# An antibody Fv against an actinomycete peroxiredoxin

Target, peroxiredoxin from Actinomycetes: MMRHARLVAVVVAAAALFAGCSDGQVQRDGDSDRSGYIEGDGAVSTYPPAEREPAPDFSGPLLDGDDTFELADAAGDVVVLNVWGSWCPPCRKEAPGLQAVHEALRDQGVRFVGVNTRDDETAANAFEDEFGITYPSVFDPKGEALLAFRKTVPPGAIPSTLVIDRQGRIAARVLGAISETSLRQLVADIAAEDPTAS

Starting heavy and light chains, each numbered sequentially: VH: QVQLQESGPGLVKPSQTLSLSCTVSGGSEDDWWLMTSWIRQYPGKGLEWIGYIDFFGETDYNPSLKSRITISQHTSENQFSLKLNSVTVADTAVYYCARPNGENNSPSPLAIWGQGTMVTVSS VL: QSVLTQPPSASGSPGQSVTISCTGTSSDVEDLRFVSWYQHHPGKAPKLIISEVSNRPSGVPDRFSGSKSGNTASLTVSGLQAEDEAEYYCSSLADSDRLVFGGGTKLTVL

Structure prediction before any mutation:
């Protein structure tokens, strides 16, 4: 006997009244089109400061090193965290732009860190050499460190980019590849925010 | 433009293994890195996710079906397959393959669907 | 039973608005951050109409909109047309990686 069949959970459809307020994700600019797909870019979501959630604790060993990255050590900086794999064609597409934005904004308290996943060290290092990547990456071959972000980044969403504001809150999320121009503007806007605003 | 087409038997007897193929056509070489899912719909019922396979051939299955399912990729033939062992009348359904669209590789959302293939399990 | 609960049916007259709910019934889907909506006409493939709560894919009419409040996602079809008569399914991730579908809602255009 089906136990849930005819139980209609009629939820009052007041959700439309809260659509603009309860949706903390910001899609591409412009009108009623809230699609997650921007021409030439992945799905970009930005969050107003009052709606930002704290980034989870995150740490892991760096590629090629004895060192460990700890997100908590970047407090006060804007952190651009990029999930990537050397095997990933859209990751290869976006890599030059990520490096260019890193170089452009490094002196403004902007710190880039990659998260290399489902990969091996030799292939990851070859990728970094090929694209001239100078920011460090966490080595997370089994995706275990990435589980910290599972409420923000859907499993398997590679590449993904998170922008974490100076107060350690998730300010933006990009699913898929992003262009240099869009990333530069996104990160620069967040980096220019008043650190005392909430 | 990527297209998906399911194929397989229309009728399978109880206790046998159901074997289905999903043929991928169109699109670019880069589209092969995307996940492919199998979904089914019982007659008069809703949709049920069966499982997926990713570019590396790694799979995840609906726990209720896990002991009976194998999803495989056949890259040289641009195909994915679903095998479901020990079928019963409860496995009668329309079977779909589906995959994401765009530049991420996530099990949701499923943007591209095949037209489906009906499978009847009957003596 | 699905961990996503939808009403089994909904109806409206042409030009009206109809809202279909999707409520998570377990802690694994209470957030509904990744809810999607599919339209399914009999004999055709399901069609993605909303992704990630409120994103509308290219080619989907803007009379389809999505939202959420708490553990309930909603699909609103405004300016109802005869071709909107279909089954509508919400879906989300359970346990962060398992795709689940709601039971479906049959929308009738009167």
């Amino acid at each position: 006997m089906m136990r849930h069949a005819r139980l209609v959970a009629v939820v009052v459809a007041a959700a439309a009244l809260f659509a603009g307020c309860s949706d903390g994700q910001v899609q591409r600019d412009g009108d009623s089109d809230r699609s997650g797909y921007i021409e030439g870019d992945g799905a970009v979501s930005t969050y107003p400061p009052a709606e930002r959630e704290p980034a989870p604790d995150f740490s892991g060993p760096l590629l090629d090193g004895d060192d460990t990255f700890e997100l908590a050590d970047a407090a006060g900086d804007v952190v651009v965290l990029n999930v990537w794999g050397s095997w990933c064609p859209p990751c290869r597409k976006e890599a030059p732009g990520l490096q260019a934005v890193h170089e452009a904004l490094r002196d403004q308290g902007v710190r880039f860190v990659g998260v290399n996943t489902r990969d091996d060290e030799t292939a990851a290092n070859a990728f970094e050499d090929e694209f001239g990547i100078t920011y460090p990456s966490v080595f997370d071959p089994k995706g275990e460190a990435l589980l910290a972000f599972r409420k923000t980044v859907p499993p398997g969403a590679i590449p993904s980019t998170l922008v974490i504001d100076r107060q350690g809150r998730i300010a933006a999320r990009v699913l898929g590849a992003i262009s240099e121009t869009s990333l530069r503007q996104l990160v620069a806007d967040i980096a220019a925010e008043d650190p005392t605003a909430s | 433009q990527v297209q998906l087409q399911e194929s397989g038997p229309g009728l399978v007897k109880p206790s046998q293994t159901l074997s289905l193929s999903c043929t991928v056509s169109g699109g670019s070489e880069d589209d092969w890195w995307l996940m492919t899912s199998w979904i089914r719909q019982y007659p008069g019922k809703g949709l049920e996710w069966i499982g997926y396979i990713d570019f590396f051939g790694e799979t995840d299955y609906n726990p209720s079906l896990k002991s009976r399912i194998t999803i495989s990729q056949h890259t040289s033939e641009n195909q994915f397959s679903l095998k479901l062992n020990s079928v019963t009348v409860a496995d009668t359904a329309v079977y779909y393959c589906a995959r994401p669209n765009g530049e991420n590789n996530s099990p949701s959302p499923l943007a591209i669907w095949g037209q489906g293939t009906m499978v009847t399990v009957s003596s | 039973q699905s961990v996503l609960t939808q009403p089994p049916s909904a109806s409206g007259s042409p030009g009206q608005s109809v809202t279909i709910s999707c409520t998570g019934t377990s802690s694994d889907v209470e957030d509904l951050r990744f809810v999607s909506w599919y339209q399914h006409h009999p004999g055709k493939a399901p069609k993605l109409i909303i992704s990630e709560v409120s994103n509308r894919p290219s080619g989907v009419p803007d009379r389809f909109s999505g939202s959420k409040s708490g553990n309930t996602a909603s699909l609103t079809v405004s300016g109802l047309q005869a071709e909107d008569e279909a089954e509508y399914y919400c879906s989300s991730l359970a346990d962060s990686d398992r795709l689940v579908f709601g039971g479906g809602t049959k929308l009738t255009v009167l």

All structures and outcomes here come from prediction, and no affinity has been measured.

## CDR-H3 and the target's proline-rich loop

The first mutant combines heavy Asn105Thr with light Arg56Gln. In the starting design, our initial template, Asn105 grazes target Pro155 through Ile158, and Arg56 brushes target Ser32. The mutant performs on par with the template in silico and is set aside. In a shifted pose, Thr105 meets target Trp87 and hydrogen-bonds to the backbone of Gly156 and Ile158, but Gln56 has no lasting partner and light Asn55 leaves target Arg34. Gains and losses may cancel.

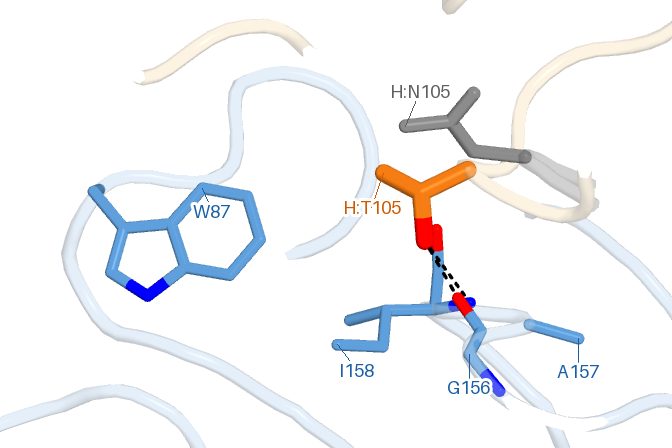
Heavy Asn105Thr beside target Trp87 and Gly156 to Ile158, with the old side chain gray, the new one orange and the target blue. Only one of the repeated predictions is pictured each time, with dashes for its possible hydrogen bonds; only those that persist from model to model count as bonds in the text.

Heavy Glu103His and Asn104Ser come next, together. Glu103 rests on target Pro90 and forms a salt bridge with Lys93, while Asn104 lies against target Ala157. This mutant underperforms by a wide margin, and its position on the target cannot be modelled reliably. Histidine lacks the negative charge that complements lysine, although the shorter serine could be equally responsible.

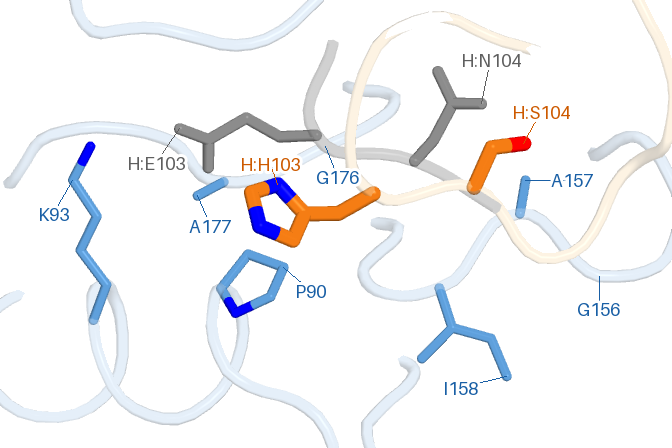
Heavy Glu103His and Asn104Ser near target Pro90, Lys93 and Ala157.

Heavy Ser106Thr adds a methyl group to a residue that also touches target Ala157. The mutant underperforms in silico. The antibody adopts a different pose, with Thr106 hydrogen-bonded to the backbone of target Pro155, suggesting that a larger side chain does not fit the original arrangement.

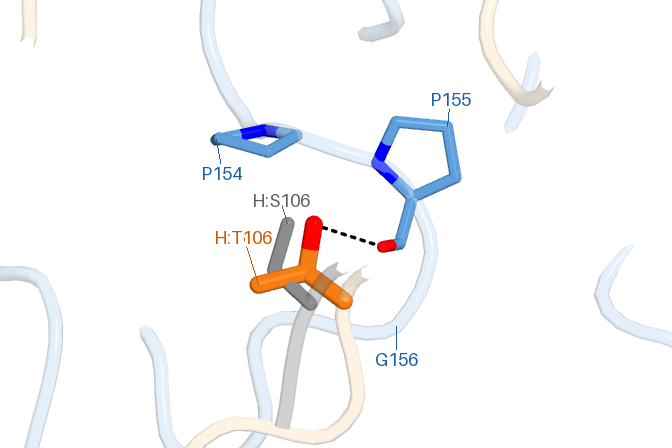
Heavy Ser106Thr with target Pro154, Pro155 and Gly156.

## CDR-H2 and the light-chain loops

Heavy Asp54Tyr replaces a salt-bridge partner of target Arg118, and the accompanying light Ser96Phe replaces a CDR-L3 residue that just reaches target Pro155. The pair severely underperforms, with no dependable placement. Two new rings may crowd the interface, and a charge pair is removed, but these effects cannot be separated.

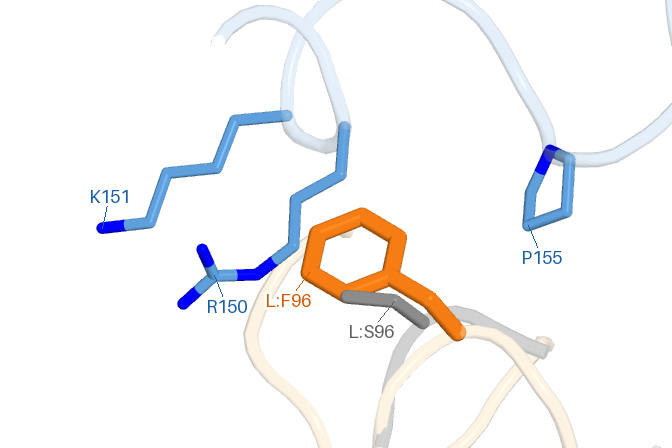
Light Ser96Phe near target Arg150, Lys151 and Pro155.

Light Asn55, in CDR-L2, lies against target Gln27 and Arg34. The mutation Asn55Asp keeps its shape and adds a negative charge. The template outperforms this mutant, whose pose is uncertain. An acid might seem to suit a nearby arginine, so the contacts do not explain the result.

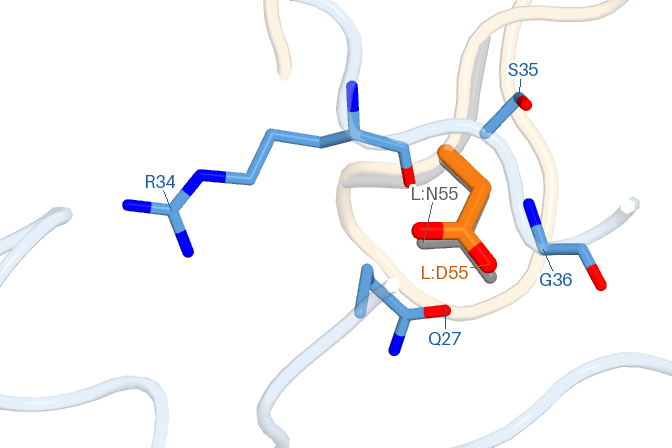
Light Asn55Asp near target Gln27 and Arg34.

Light Phe34Pro alters the CDR-L1 residue that sits against target Pro154. The mutant underperforms and yields no trustworthy model of the complex. Aromatic rings stack well on proline, and the mutation probably sacrifices that surface while constraining the loop's backbone.

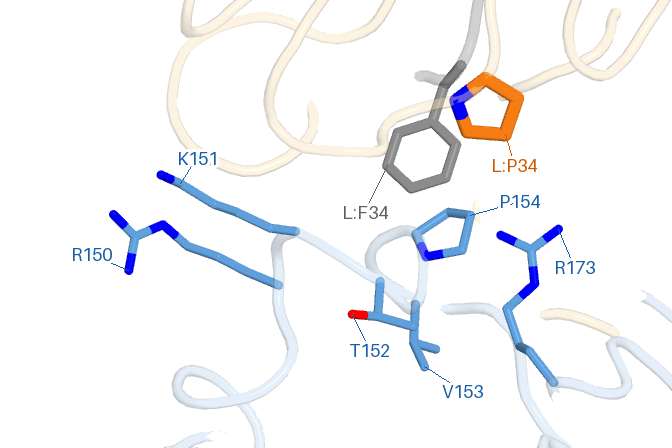
Light Phe34Pro beside target Arg150 to Pro154.

Light Ser58Arg and Asp95Glu change CDR-L2 and CDR-L3 residues that have no persistent target contact. Together they outperform the template in silico, and both are carried forward. The pose shifts, light Asn55 leaves target Arg34, and Arg58 forms a salt bridge with target Glu39, while Glu95 remains unengaged. The new charge pair is a plausible contributor, but neither mutation is tested alone.

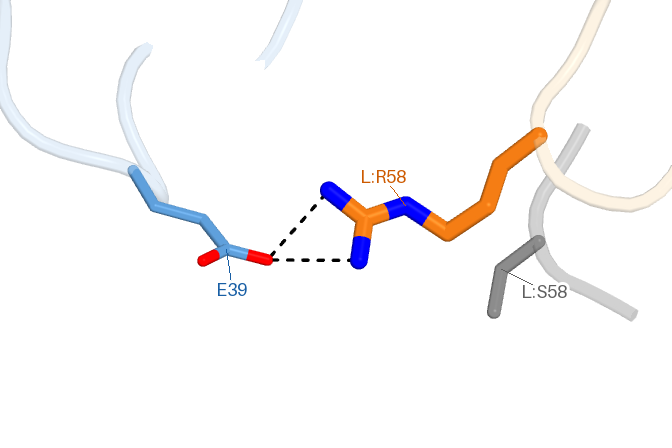
Light Ser58Arg with target Glu39.

On this template, heavy Asp54Leu removes the acid facing target Arg118, and light Asp97Gly removes a side chain resting on target Pro155. Performance is essentially unchanged, so the template stays. Both new residues only skim their old partners. However, light Leu93 now meets target Pro154 and light Glu95 forms a salt bridge with target Arg150, which may compensate.

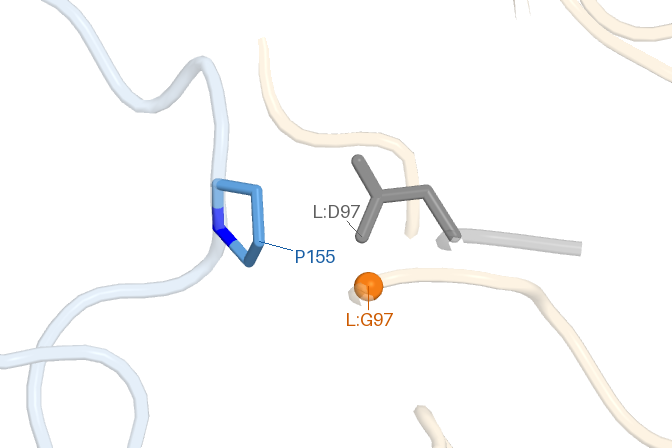
Light Asp97Gly with target Pro155.

Light Asp97Trp instead places a large ring at the Pro155 contact. The mutant again matches the template and is not kept. Trp97 spreads along target Arg150 through Pro155 and hydrogen-bonds to the Arg150 backbone. Yet the pose moves, parting light Arg33 from target Glu53, light Phe34 from target Lys151, and heavy Asn104 from target Ala157. The added surface seems to be offset by these losses.

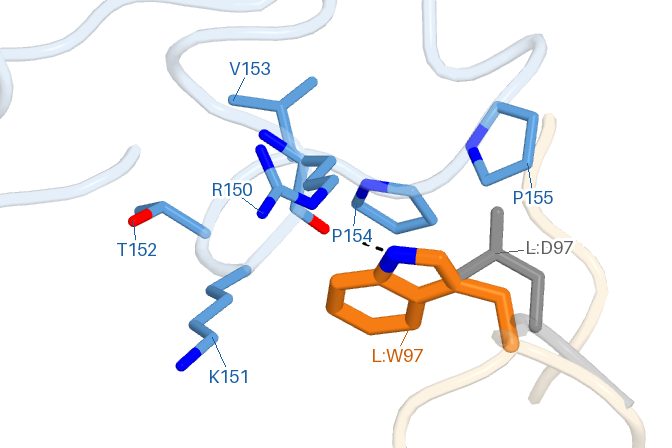
Light Asp97Trp along target Arg150 to Pro155.

## CDR-H3, CDR-L1 and CDR-L2

The next mutant pairs heavy Ser106Ile with light Arg33Tyr. Ser106 touches target Ala157 and shares a backbone hydrogen bond with Gly156, while Arg33 forms a salt bridge with target Glu53 and lies along Lys151. In silico, the mutant underperforms badly. Ile106 contacts Pro154 and Ala157 in a shifted pose, and Tyr33 stays on Lys151, but the hydrogen bond and salt bridge are gone. Either loss could matter.

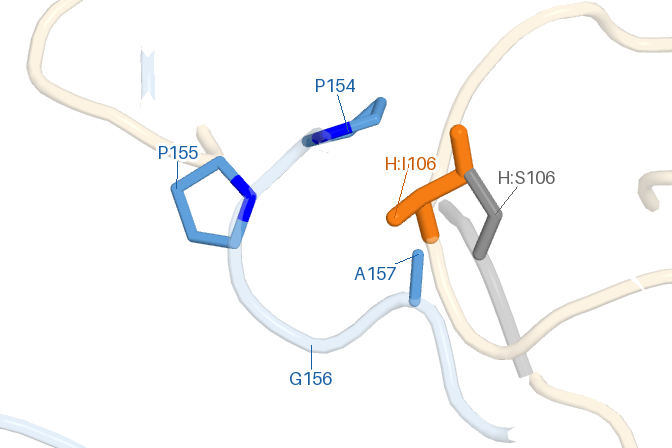
Heavy Ser106Ile beside target Pro154 to Ala157.

Heavy Pro109Arg changes a CDR-H3 residue with no regular partner on the target. This mutant outperforms the template and replaces it. Arg109 itself only brushes target Ala43 and Leu175. As the pose adjusts, heavy Asn104 gains Leu175 and a hydrogen bond to the target Pro159 backbone, and heavy Trp33 reaches target Cys88. Heavy Phe55 loses target Trp87, and light Glu52 loses its salt bridge with target Arg173. The benefit is probably indirect, perhaps because removing proline lets the loop settle differently.

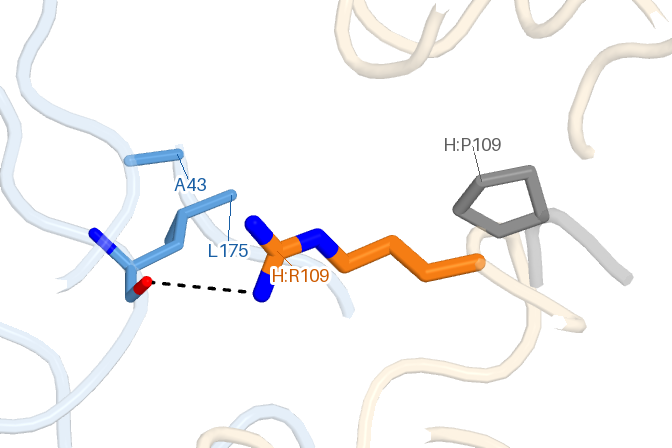
Heavy Pro109Arg near target Ala43 and Leu175.

Light Asp31Glu lengthens a CDR-L1 acid that forms a salt bridge with target Lys151. It outperforms in silico, giving a new template. The bridge survives a shift in pose, and heavy Asn104 exchanges its target Ala157 contact for a hydrogen bond to the Ile158 backbone. Light Arg33 leaves target Glu53 for the backbone of Arg150, despite approaching a like charge. The extra methylene may allow these hydrogen bonds without breaking the charge pair.

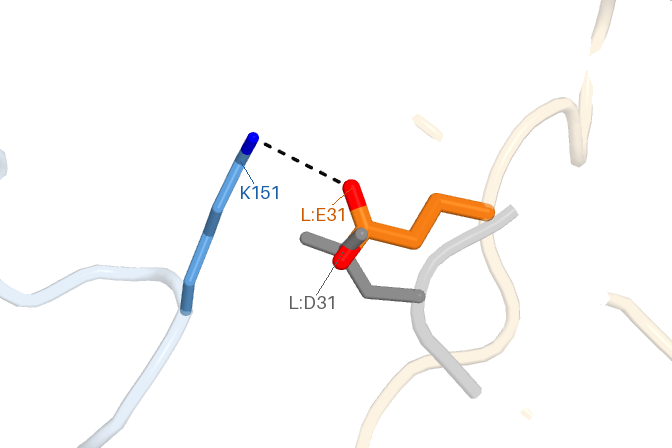
Light Asp31Glu with target Lys151.

Heavy Ser106Met and light Glu52Met then arrive together. Ser106 now lightly touches target Pro154 and Ala157, and Glu52 lies against target Leu175. The mutant greatly underperforms. Both methionines contact Leu175, with Met106 also on Pro154 and Ala157, and Met52 on target Ala43. But the pose shifts, heavy Asn104 and Asn105 lose their hydrogen bonds to target Ile158, and light Phe34 leaves target Arg150. Added bulk appears to displace CDR-H3, consistent with the other Ser106 mutants, though Met52 may share the blame.

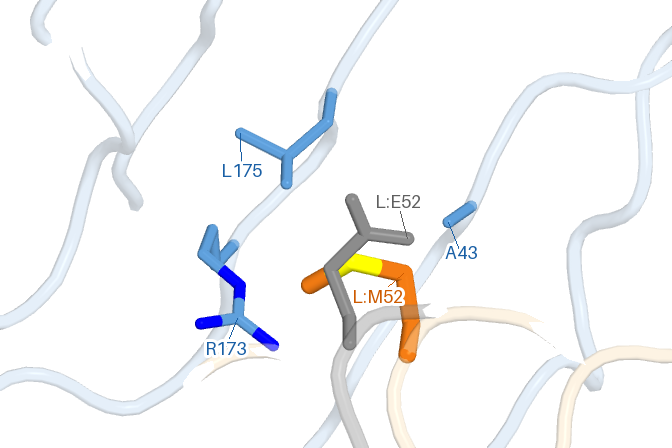
Light Glu52Met near target Ala43, Arg173 and Leu175.

## Around target Arg118, Tyr37 and Arg150

Heavy Asp54Phe changes the salt-bridge partner of target Arg118 on its own. The result underperforms the template. Phe54 lies against target Arg118 and Gly156, while heavy Asn104 returns to target Ala157 and loses its hydrogen bond to Ile158. Since leucine was tolerated in a double mutant, lost charge may be only part of the cost, with the ring's bulk adding to it.

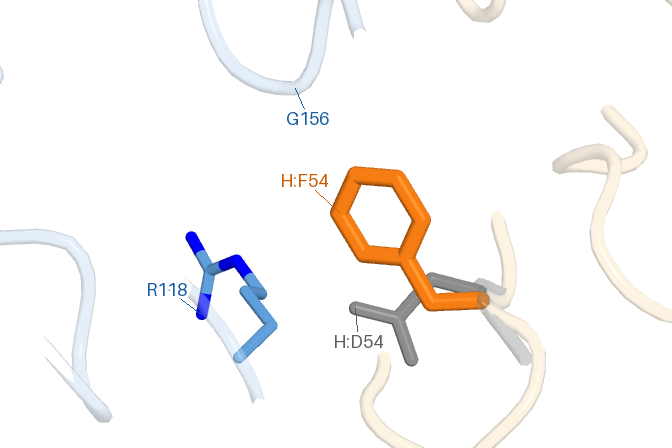
Heavy Asp54Phe with target Arg118 and Gly156.

Light Arg58Phe replaces a residue that now rests on target Tyr37. The two designs perform alike in silico, and arginine is retained. Phe58 finds no stable contact, suggesting that this position contributes little in the current pose.

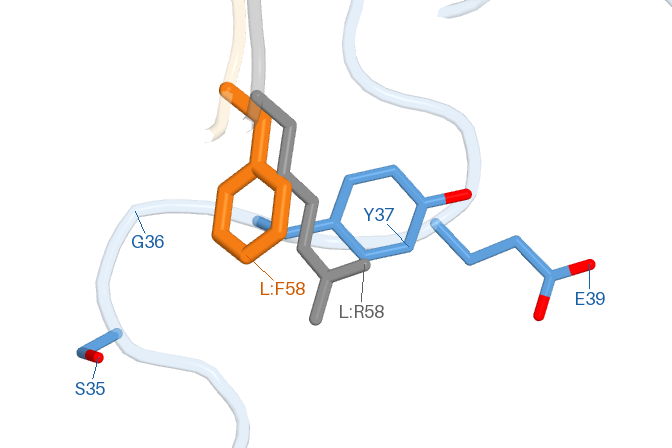
Light Arg58Phe near target Tyr37 and Glu39.

Light Asp97Tyr changes an acid that, in this template, forms a salt bridge with target Arg150 besides touching Pro155. The mutant underperforms. Tyr97 contacts both residues but cannot pair charges, and the shifted light Arg33 abandons the Arg150 backbone for target Glu53. Glycine and tryptophan were tried before Asp97 had this bridge, which may explain why they were tolerated.

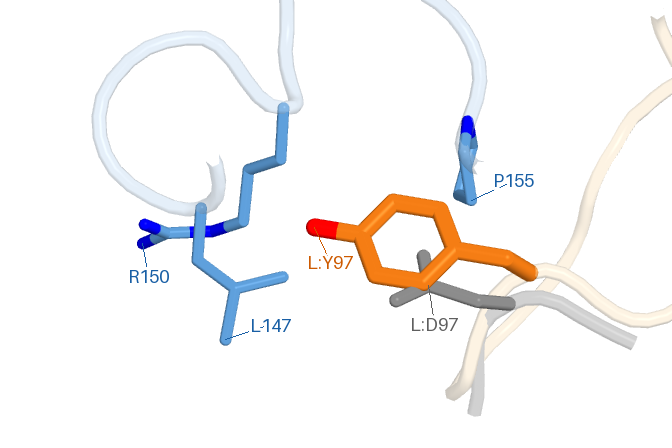
Light Asp97Tyr with target Leu147, Arg150 and Pro155.

## What the target wants

The best design carries heavy Pro109Arg and light Asp31Glu, Ser58Arg and Asp95Glu. It far outperforms the starting design in silico, with a confidently predicted interface.

Final sequences: VH: QVQLQESGPGLVKPSQTLSLSCTVSGGSEDDWWLMTSWIRQYPGKGLEWIGYIDFFGETDYNPSLKSRITISQHTSENQFSLKLNSVTVADTAVYYCARPNGENNSPSRLAIWGQGTMVTVSS VL: QSVLTQPPSASGSPGQSVTISCTGTSSDVEELRFVSWYQHHPGKAPKLIISEVSNRPRGVPDRFSGSKSGNTASLTVSGLQAEDEAEYYCSSLAESDRLVFGGGTKLTVL

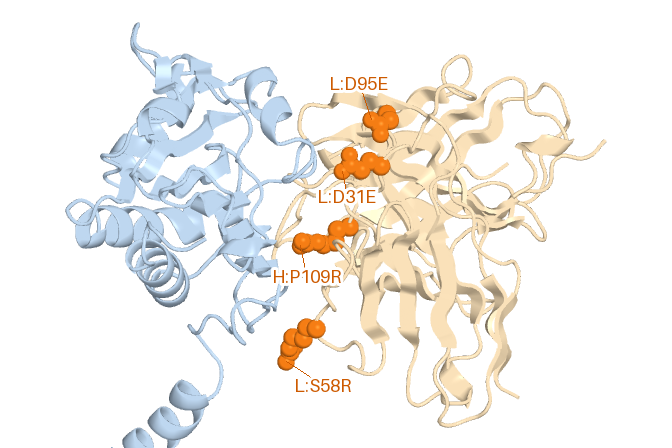
The whole final complex, with the target pale blue, the antibody pale orange and mutated side chains as orange spheres.

The predictions favor acids facing the target's basic residues: heavy Asp54 at Arg118, light Asp97 at Arg150, and light Glu31, in preference to aspartate, at Lys151. Aromatic rings cover two other surfaces. Heavy Trp33, Phe55 and Phe56 gather around target Trp87, with Trp33 extending to Pro90, and light Phe34 lies along target Arg150 to Pro154.

In CDR-H3, the favored arrangement has heavy Asn104 hydrogen-bonded to the target backbone at Ile158 and Pro159, Asn105 paired backbone to backbone with Ile158, a small serine at 106, and arginine rather than proline at 109. Light 58 is more permissive.

The predictions argue against enlarging heavy 106, putting rings at heavy 54, introducing proline at light 34 or aspartate at light 55, and trading the light Asp97 salt bridge for a ring. On this target, extra hydrophobic contact is not predicted to help when it costs established polar interactions.